# Fitting a minibinder to an oxidoreductase surface

The surface this binder covers is part helix, part strand and part loop, with nonpolar side chains lying among charged ones. It belongs to an oxidoreductase FAD/NAD(P)-binding domain protein from Pseudomonadota.

Target sequence: MLGEADANRRYVLIATGTGVTPYRAMLPQLAAQMRARGVEAVLLYGARSESELLYGAEFEAFAAAHAGFRFVPCFSRGARAQPRAHDRLGYVQTVLPELTPDPSGDIAYLCGNPNMVDQSFEALKLAGLPIQHIRREKYVSSR

Starting binder, 81 residues: SDDEYDYYLKELRKNLDKLLKIVKKEIKEIEYEDDEDKFNHALDIMMMLAEFNPGRGPYMSEKVRERLRKEIRKELKKALK

In silico complex, binder last:
Amino acid sequence: MLGEADANRRYVLIATGTGVTPYRAMLPQLAAQMRARGVEAVLLYGARSESELLYGAEFEAFAAAHAGFRFVPCFSRGARAQPRAHDRLGYVQTVLPELTPDPSGDIAYLCGNPNMVDQSFEALKLAGLPIQHIRREKYVSSR
Amino acid sequence: SDDEYDYYLKELRKNLDKLLKIVKKEIKEIEYEDDEDKFNHALDIMMMLAEFNPGRGPYMSEKVRERLRKEIRKELKKALK
């Protein structure tokens, strides 16, 4: 039995640390979907500071090139030196409600530290997303 | 189900060289604490890429995920030796 094609209106991509790497790899496929069916995407990427924000310039450039893509870096230890209007302070799971998760239109991906993944998963479930629309992988830091 | 697993296994084998190339490139750009962390991250990247394919459809069941993870682990051990 083959799975059905996605019919969502938005991808909600949530990451901490190196959990962001799959999303970087997926950008060409997201661009193709934006062109094909007008889907949107938002990347909520948590880091303690700008120095820990992997691929930041690439995500900024992709957001500048694709109107349907939002990049929302979340800094837990204070604003970066040159703050952007799209920056947030705090943890991604604390910022997540600002995206107004939509059970009928969203597919969410959660990739990163276990606490972020668990807390974001519960928030999305409480917002009404079906479990099959919350895709997740927990990374365990080596120490 | 077995039908779901057969679908994902077929797709994995069809795309294996491409996925391995992507993963090898990505793990070169990250400084890992040890080889175990590097391997586990490579495995996680491949699992997310195998599951995430915009326009392909719904969530992979946990049983199918576990079976596919064992297959991907095998391929990664060969590729990252």

The binder's second helix lies across target Thr21, Pro22, Met26, Tyr109, Cys111 and Glu137. Its first helix reaches target Arg24, and its third also meets target Glu137.

None of these binders has been made or tested, so every structure and binding effect is a prediction. Each round applies one or more edits to the parent sequence, meaning the best design so far.

## Along the second helix

Round 1 assesses p.Glu26Arg/p.Asp37Glu/p.Phe52Tyr, and the predicted verdict is strongly detrimental. In the parent sequence, Glu26 forms a salt bridge with target Arg24, Asp37 rests against target Ser142, and Phe52 lies on target Met26 and Tyr109. The variant cannot be placed reliably. Setting arginine against arginine could be costly, as could adding a hydroxyl to a nonpolar contact, but the effects cannot be separated. The edits are dropped.

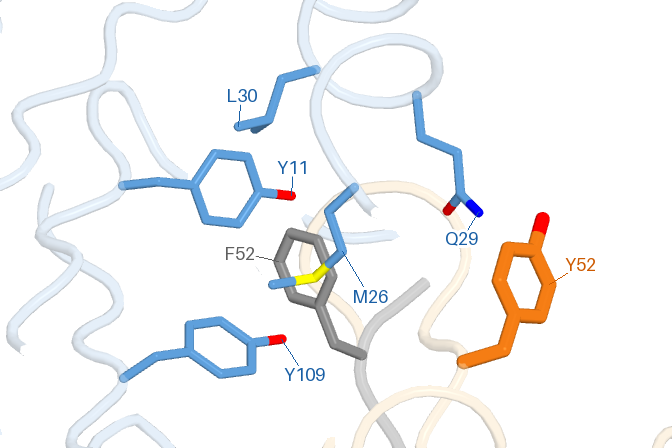
The p.Phe52Tyr edit laid onto the parent's pose near target Tyr11, Met26 and Tyr109, with the old side chain gray, the new one orange and target residues blue. These views use one predicted model apiece and draw its polar contacts as dashes; the description keeps to bonds found in a majority of the models.

Round 2 gives the binder p.Ile45Met, which is predicted to underperform the parent sequence. Binder Ile45 sits against target Thr21 and Pro22, while the methionine variant has no dependable bound structure. A compact, branched side chain may fit here better than a long, flexible one. Isoleucine stays.

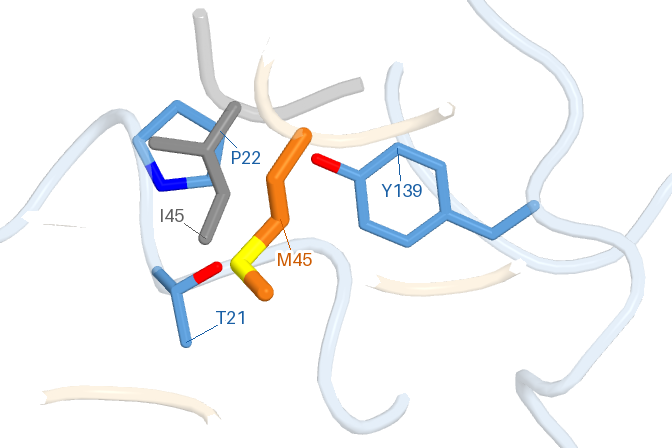
The p.Ile45Met edit beside target Thr21, Pro22 and Tyr139.

Round 3 tries p.Ile45Leu/p.Pro54Leu/p.Arg56Lys, and modelled binding drops. Along with Ile45, the binder gives up Pro54, which touches target Tyr11, Gln29 and Gln33, and Arg56, which grazes target Ala5 and Asp6. The new contacts are uncertain. The result fits a preference for isoleucine at position 45 without isolating it, and none of the edits is kept.

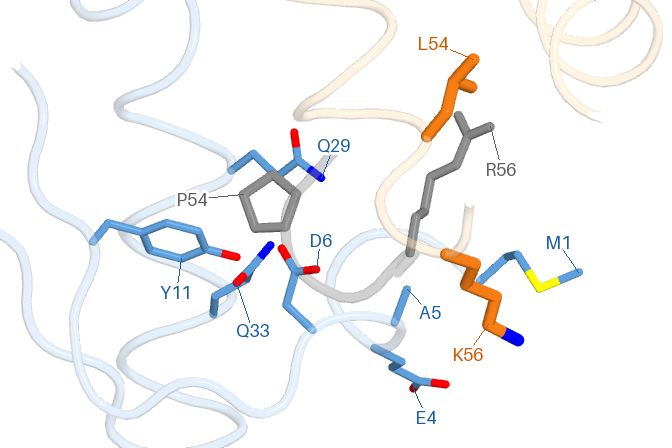
The p.Pro54Leu and p.Arg56Lys edits near target Ala5, Asp6, Tyr11, Gln29 and Gln33.

Round 4 evaluates p.Asn53Ser, and this binder is expected to bind more weakly than the parent sequence. Binder Asn53 only brushes target Asp6 and Tyr109, and the serine variant's placement is unclear. Such light contacts do not explain the loss. Asparagine remains.

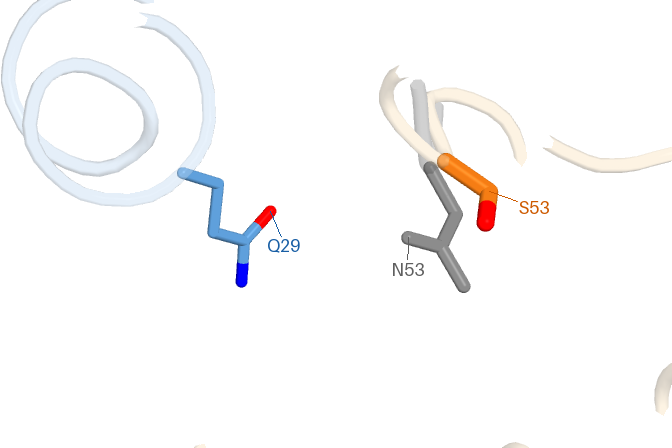
The p.Asn53Ser edit with target Gln29.

Round 5 examines p.Asp44Ser, and the variant is predicted to bind far more strongly than the parent sequence. Binder Asp44 lies against target Glu137 and Tyr139, holding its negative charge close to the glutamate's. Serine is small and neutral, and it hydrogen-bonds to that same glutamate. Binder Met48 also picks up target Tyr23. Trading repulsion for a hydrogen bond probably explains the gain, and the edit joins the parent sequence.

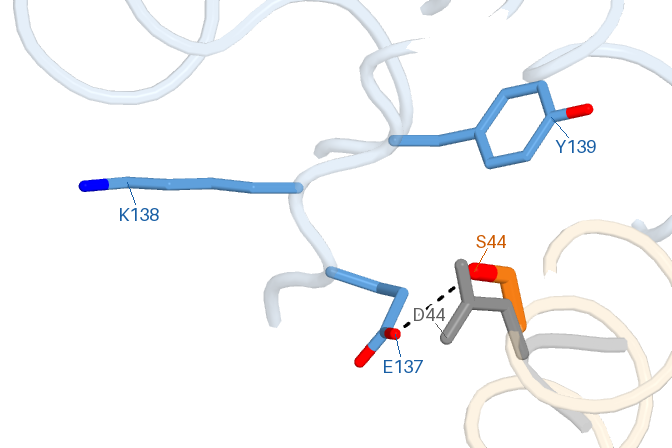
The p.Asp44Ser edit beside target Glu137, Lys138 and Tyr139.

In round 6, the p.Met48Glu variant loses much of its predicted affinity. Binder Met48 nestles among target Pro22, Tyr23, Tyr109, Cys111 and Glu137, whereas the variant finds no convincing fit. Glutamate would likely bury a charge in a mostly nonpolar pocket, next to another acid. Methionine stays.

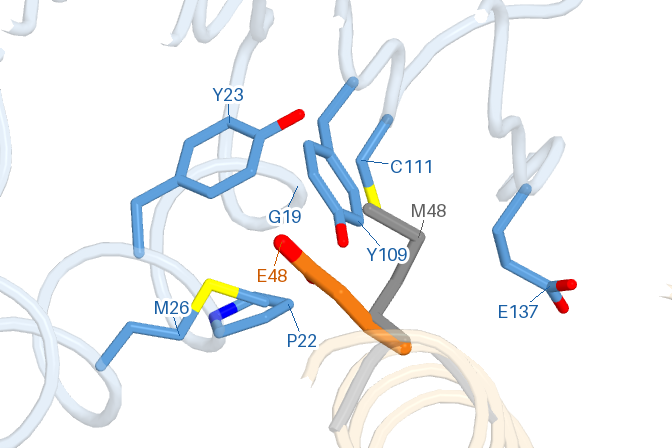
The p.Met48Glu edit laid onto the parent's pose among target Pro22, Tyr23, Tyr109, Cys111 and Glu137.

## The flanking loops and charged edges

Round 7 assesses p.Pro58Glu, and the computed verdict is detrimental. Binder Pro58 leans on target Leu2. Glutamate makes no lasting contact, and binder Tyr7 loses its hold on that leucine too. Proline restricts the backbone, so removing it may loosen this loop. The edit is set aside.

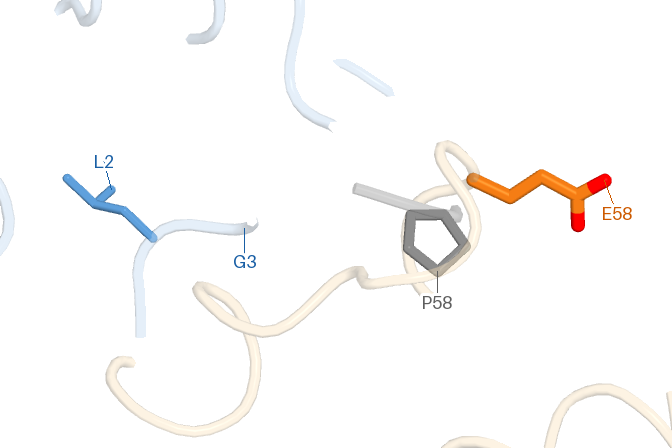
The p.Pro58Glu edit near target Leu2 and Gly3.

Round 8's binder carries p.Glu29Gln/p.Glu51Ile/p.Tyr59Leu and is predicted to fall far short of the parent sequence. At binder position 29, a salt bridge to target Arg24 becomes a hydrogen bond. Position 51 loses its contact with target Arg135 and its backbone hydrogen bond to target Tyr109, while position 59 still touches target Gln132. Binder Ser44 also parts from target Glu137. Weakened polar pairing is a plausible cause, though no single edit can be blamed. All are discarded.

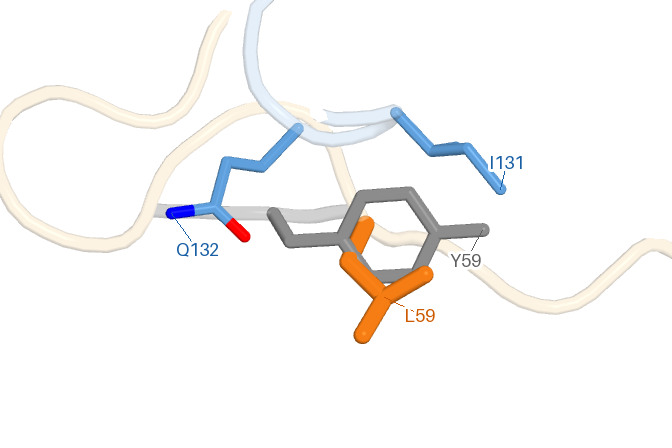
The p.Tyr59Leu edit beside target Ile131 and Gln132.

Round 9 tries p.Tyr32Asn, and modelled binding drops sharply. Binder Tyr32 merely skims target Tyr139, and asparagine has no stable partner. Elsewhere, binder His41 loses its hydrogen bond to the backbone of target Thr18, and binder Ser44 loses its bond to target Glu137. The tyrosine may help position the second helix, and it is retained.

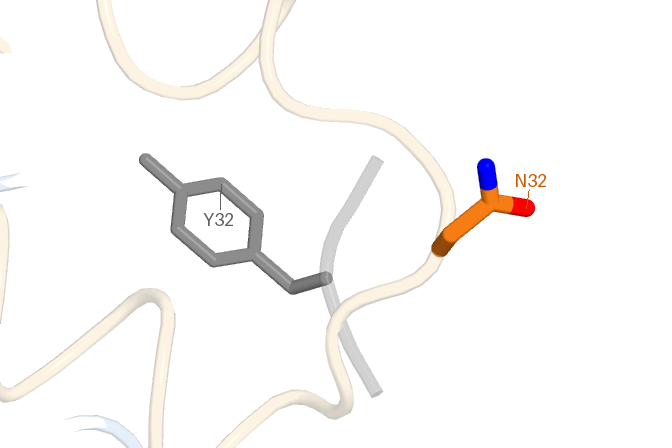
The p.Tyr32Asn edit, with the old binder laid onto the new pose and no target residue close enough to draw.

Round 10 evaluates p.Arg69Leu, and this binder is expected to bind far more weakly than the parent sequence. Binder Arg69 reaches from the third helix to form a salt bridge with target Glu137. Leucine cannot pair with a charge, which probably explains the loss, although the variant's structure is too uncertain to confirm it. Arginine stays.

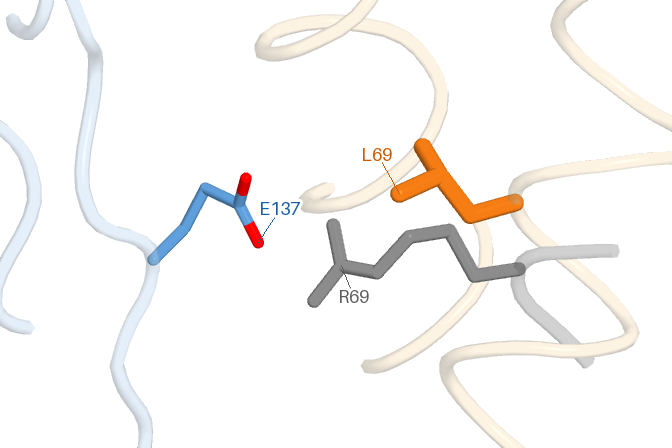
The p.Arg69Leu edit with target Glu137.

## The loop after the second helix

Round 11 examines p.Asp3Glu/p.Tyr8Trp/p.Arg56Pro, and the variant is predicted to bind more strongly than the parent sequence. Binder position 3 gives up a faint contact with target Leu2, and position 8 gains one with target Arg135. Where binder Arg56 only grazes the target's N-terminal stretch, Pro56 settles against target Asp6 and Ile107 and hydrogen-bonds through its backbone to target Arg135. Proline may stiffen the loop usefully, but the credit belongs to the group, and all three edits carry forward.

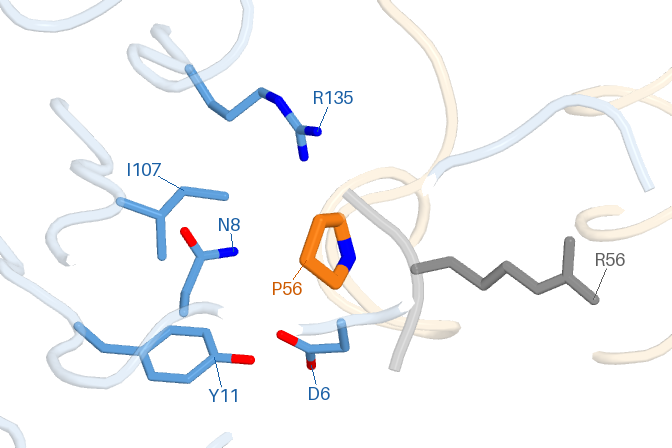
The p.Arg56Pro edit, with the old binder laid onto the new pose, near target Asp6, Asn8, Ile107 and Arg135.

In round 12, the p.Gly57Asp variant loses predicted affinity. Binder Gly57 lightly touches target Arg135, while aspartate finds no steady partner and binder Pro56 slips off target Asp6. Glycine allows backbone angles that other residues resist, which may matter between two prolines. It stays.

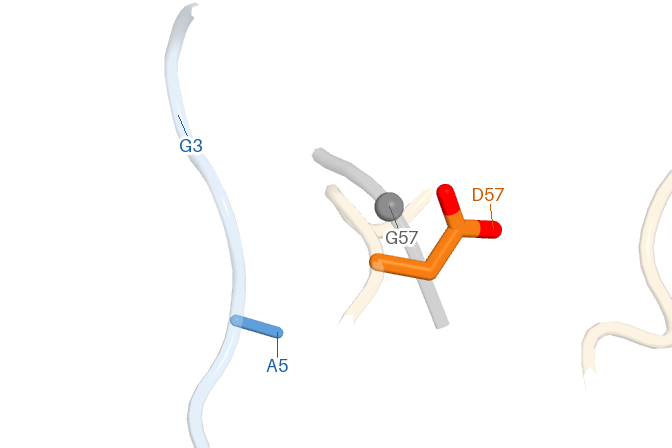
The p.Gly57Asp edit near target Gly3 and Ala5.

Round 13 assesses p.Pro58Glu in the updated parent sequence, and the predicted verdict is strongly detrimental. Binder Pro58 now just brushes target Arg135, and glutamate again makes no lasting contact. The whole binder shifts: its Leu49 and Phe52 meet target Met1, while its Ser44 loses the bond to target Glu137 and its Glu51 stops leaning on target Arg135. Losses in both settings suggest that this proline matters more for loop shape than for any one contact. It is kept.

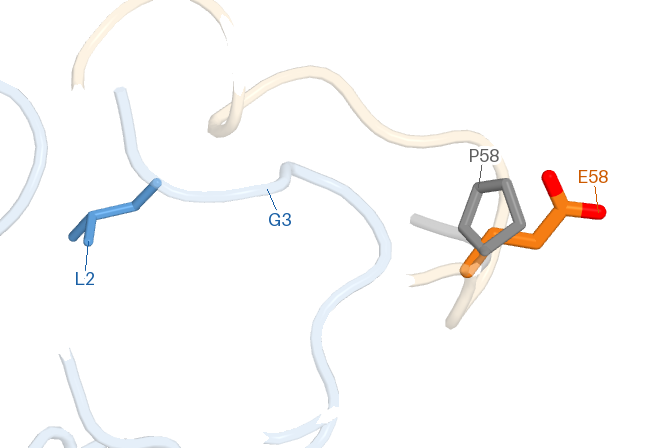
The p.Pro58Glu edit with target Leu2 and Gly3.

## Around the rim

Round 14 gives the binder p.Glu26Asp, which roughly matches the parent sequence in predicted binding. The shorter acid keeps the salt bridge to target Arg24 and the contact with target Thr21, but no longer packs against target Arg24 or Ala25. Charge seems to count for more than reach here. The parent sequence is unchanged.

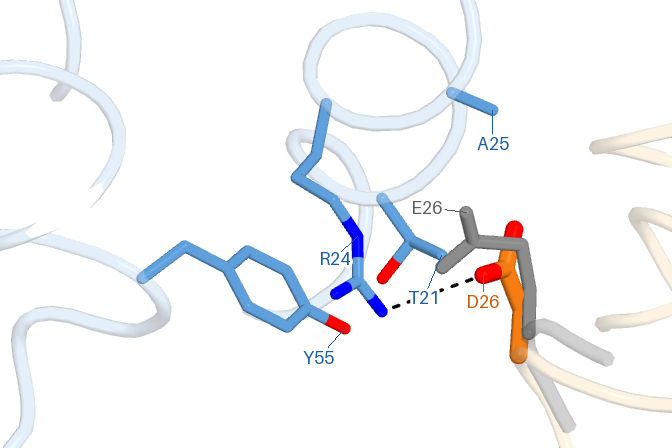
The p.Glu26Asp edit beside target Thr21, Arg24 and Ala25.

Round 15 tries p.Pro54Ala, and modelled binding rises. By now binder Pro54 has no persistent target contact, and neither does alanine. New hydrogen bonds appear elsewhere, from binder His41 to target Thr21, binder Asn53 to target Gln29, and the backbone of binder Gly55 to target Arg135. Alanine may let the end of the helix relax and so align these groups. The edit enters the parent sequence.

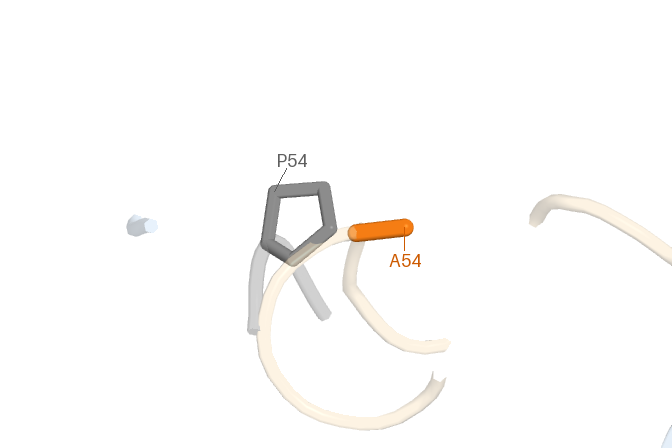
The p.Pro54Ala edit, with no target residue close enough to draw.

Round 16 evaluates p.Glu33Pro, and this binder is expected to bind about as strongly as the parent sequence. Either residue rests against target Arg143. The glutamate forms no salt bridge there, so its charge appears dispensable. With no gain, the edit is not adopted.

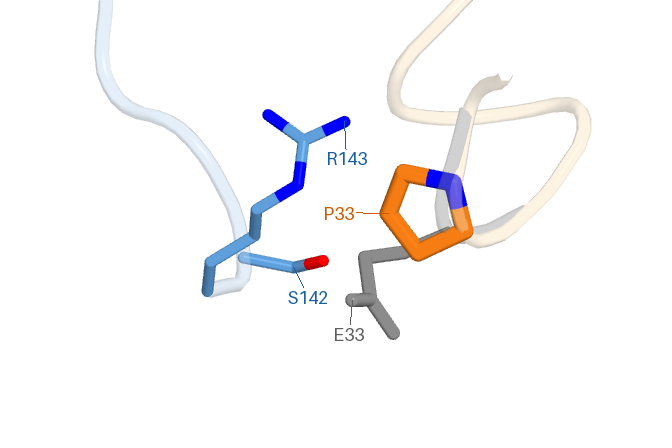
The p.Glu33Pro edit near target Ser142 and Arg143.

## The pocket between helix and strands

Round 17 examines p.Met48Trp, and the variant is predicted to bind far less strongly than the parent sequence. Tryptophan keeps most of methionine's partners and adds target Arg135 and Arg136, but misses target Tyr23. Binder Leu49 loses target Pro22 and Met26, and binder Glu51 loses its backbone hydrogen bond to target Arg135. Despite new contacts near the target's N-terminus, the bulky ring seems to keep its neighbours from seating properly. Methionine remains.

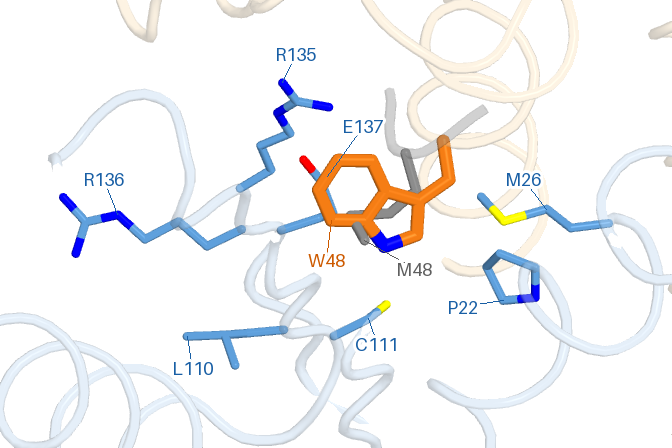
The p.Met48Trp edit among target Pro22, Met26, Cys111, Arg135, Arg136 and Glu137.

## The whole interface

The best design is the one from round 15. It carries p.Asp3Glu/p.Tyr8Trp/p.Asp44Ser/p.Pro54Ala/p.Arg56Pro and is predicted to bind far better than the starting binder, with a confidently modelled interface.

Final sequence: SDEEYDYWLKELRKNLDKLLKIVKKEIKEIEYEDDEDKFNHALSIMMMLAEFNAGPGPYMSEKVRERLRKEIRKELKKALK

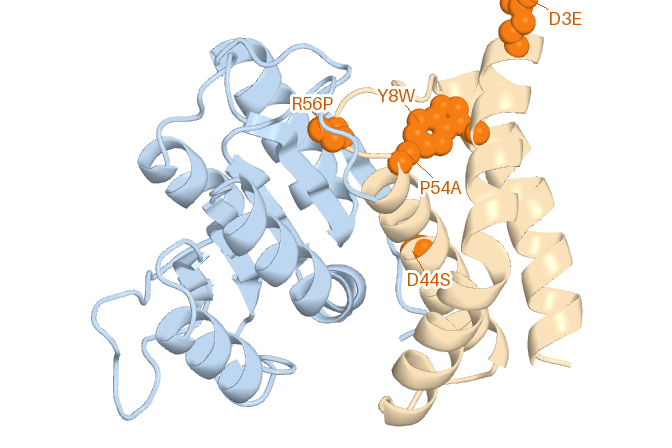
The final complex, with the target pale blue, the binder pale orange and side chains that differ from the start as orange spheres.

The predictions favor a nonpolar centre on the binder's second helix, with side chains sized to fit. Isoleucine at 45 suits target Thr21 and Pro22, and methionine at 48 fills the pocket by target Tyr23, Tyr109 and Cys111. Binder Leu49 and Phe52 cover the area around target Met26.

Around that centre, they favor complementary polar partners. Target Glu137 is best met by a small, neutral hydrogen-bond donor at binder position 44 and arginine at 69. Target Arg24 pairs with acids at binder positions 26 and 29, and either acid serves at 26. Binder His41 bonds to target Thr18 and Thr21. Target Arg135 is held by binder Glu51 and the backbone of the following loop, a region that fares best with alanine at 54 and Pro-Gly-Pro at 56 to 58.

The predictions argue against an acid at binder position 44, an acid or a bulky ring at 48, methionine at 45, and acids in place of the loop's Gly57 or Pro58. They also favor keeping binder Tyr32 and Asn53, since even a residue that scarcely meets the target can be costly to replace.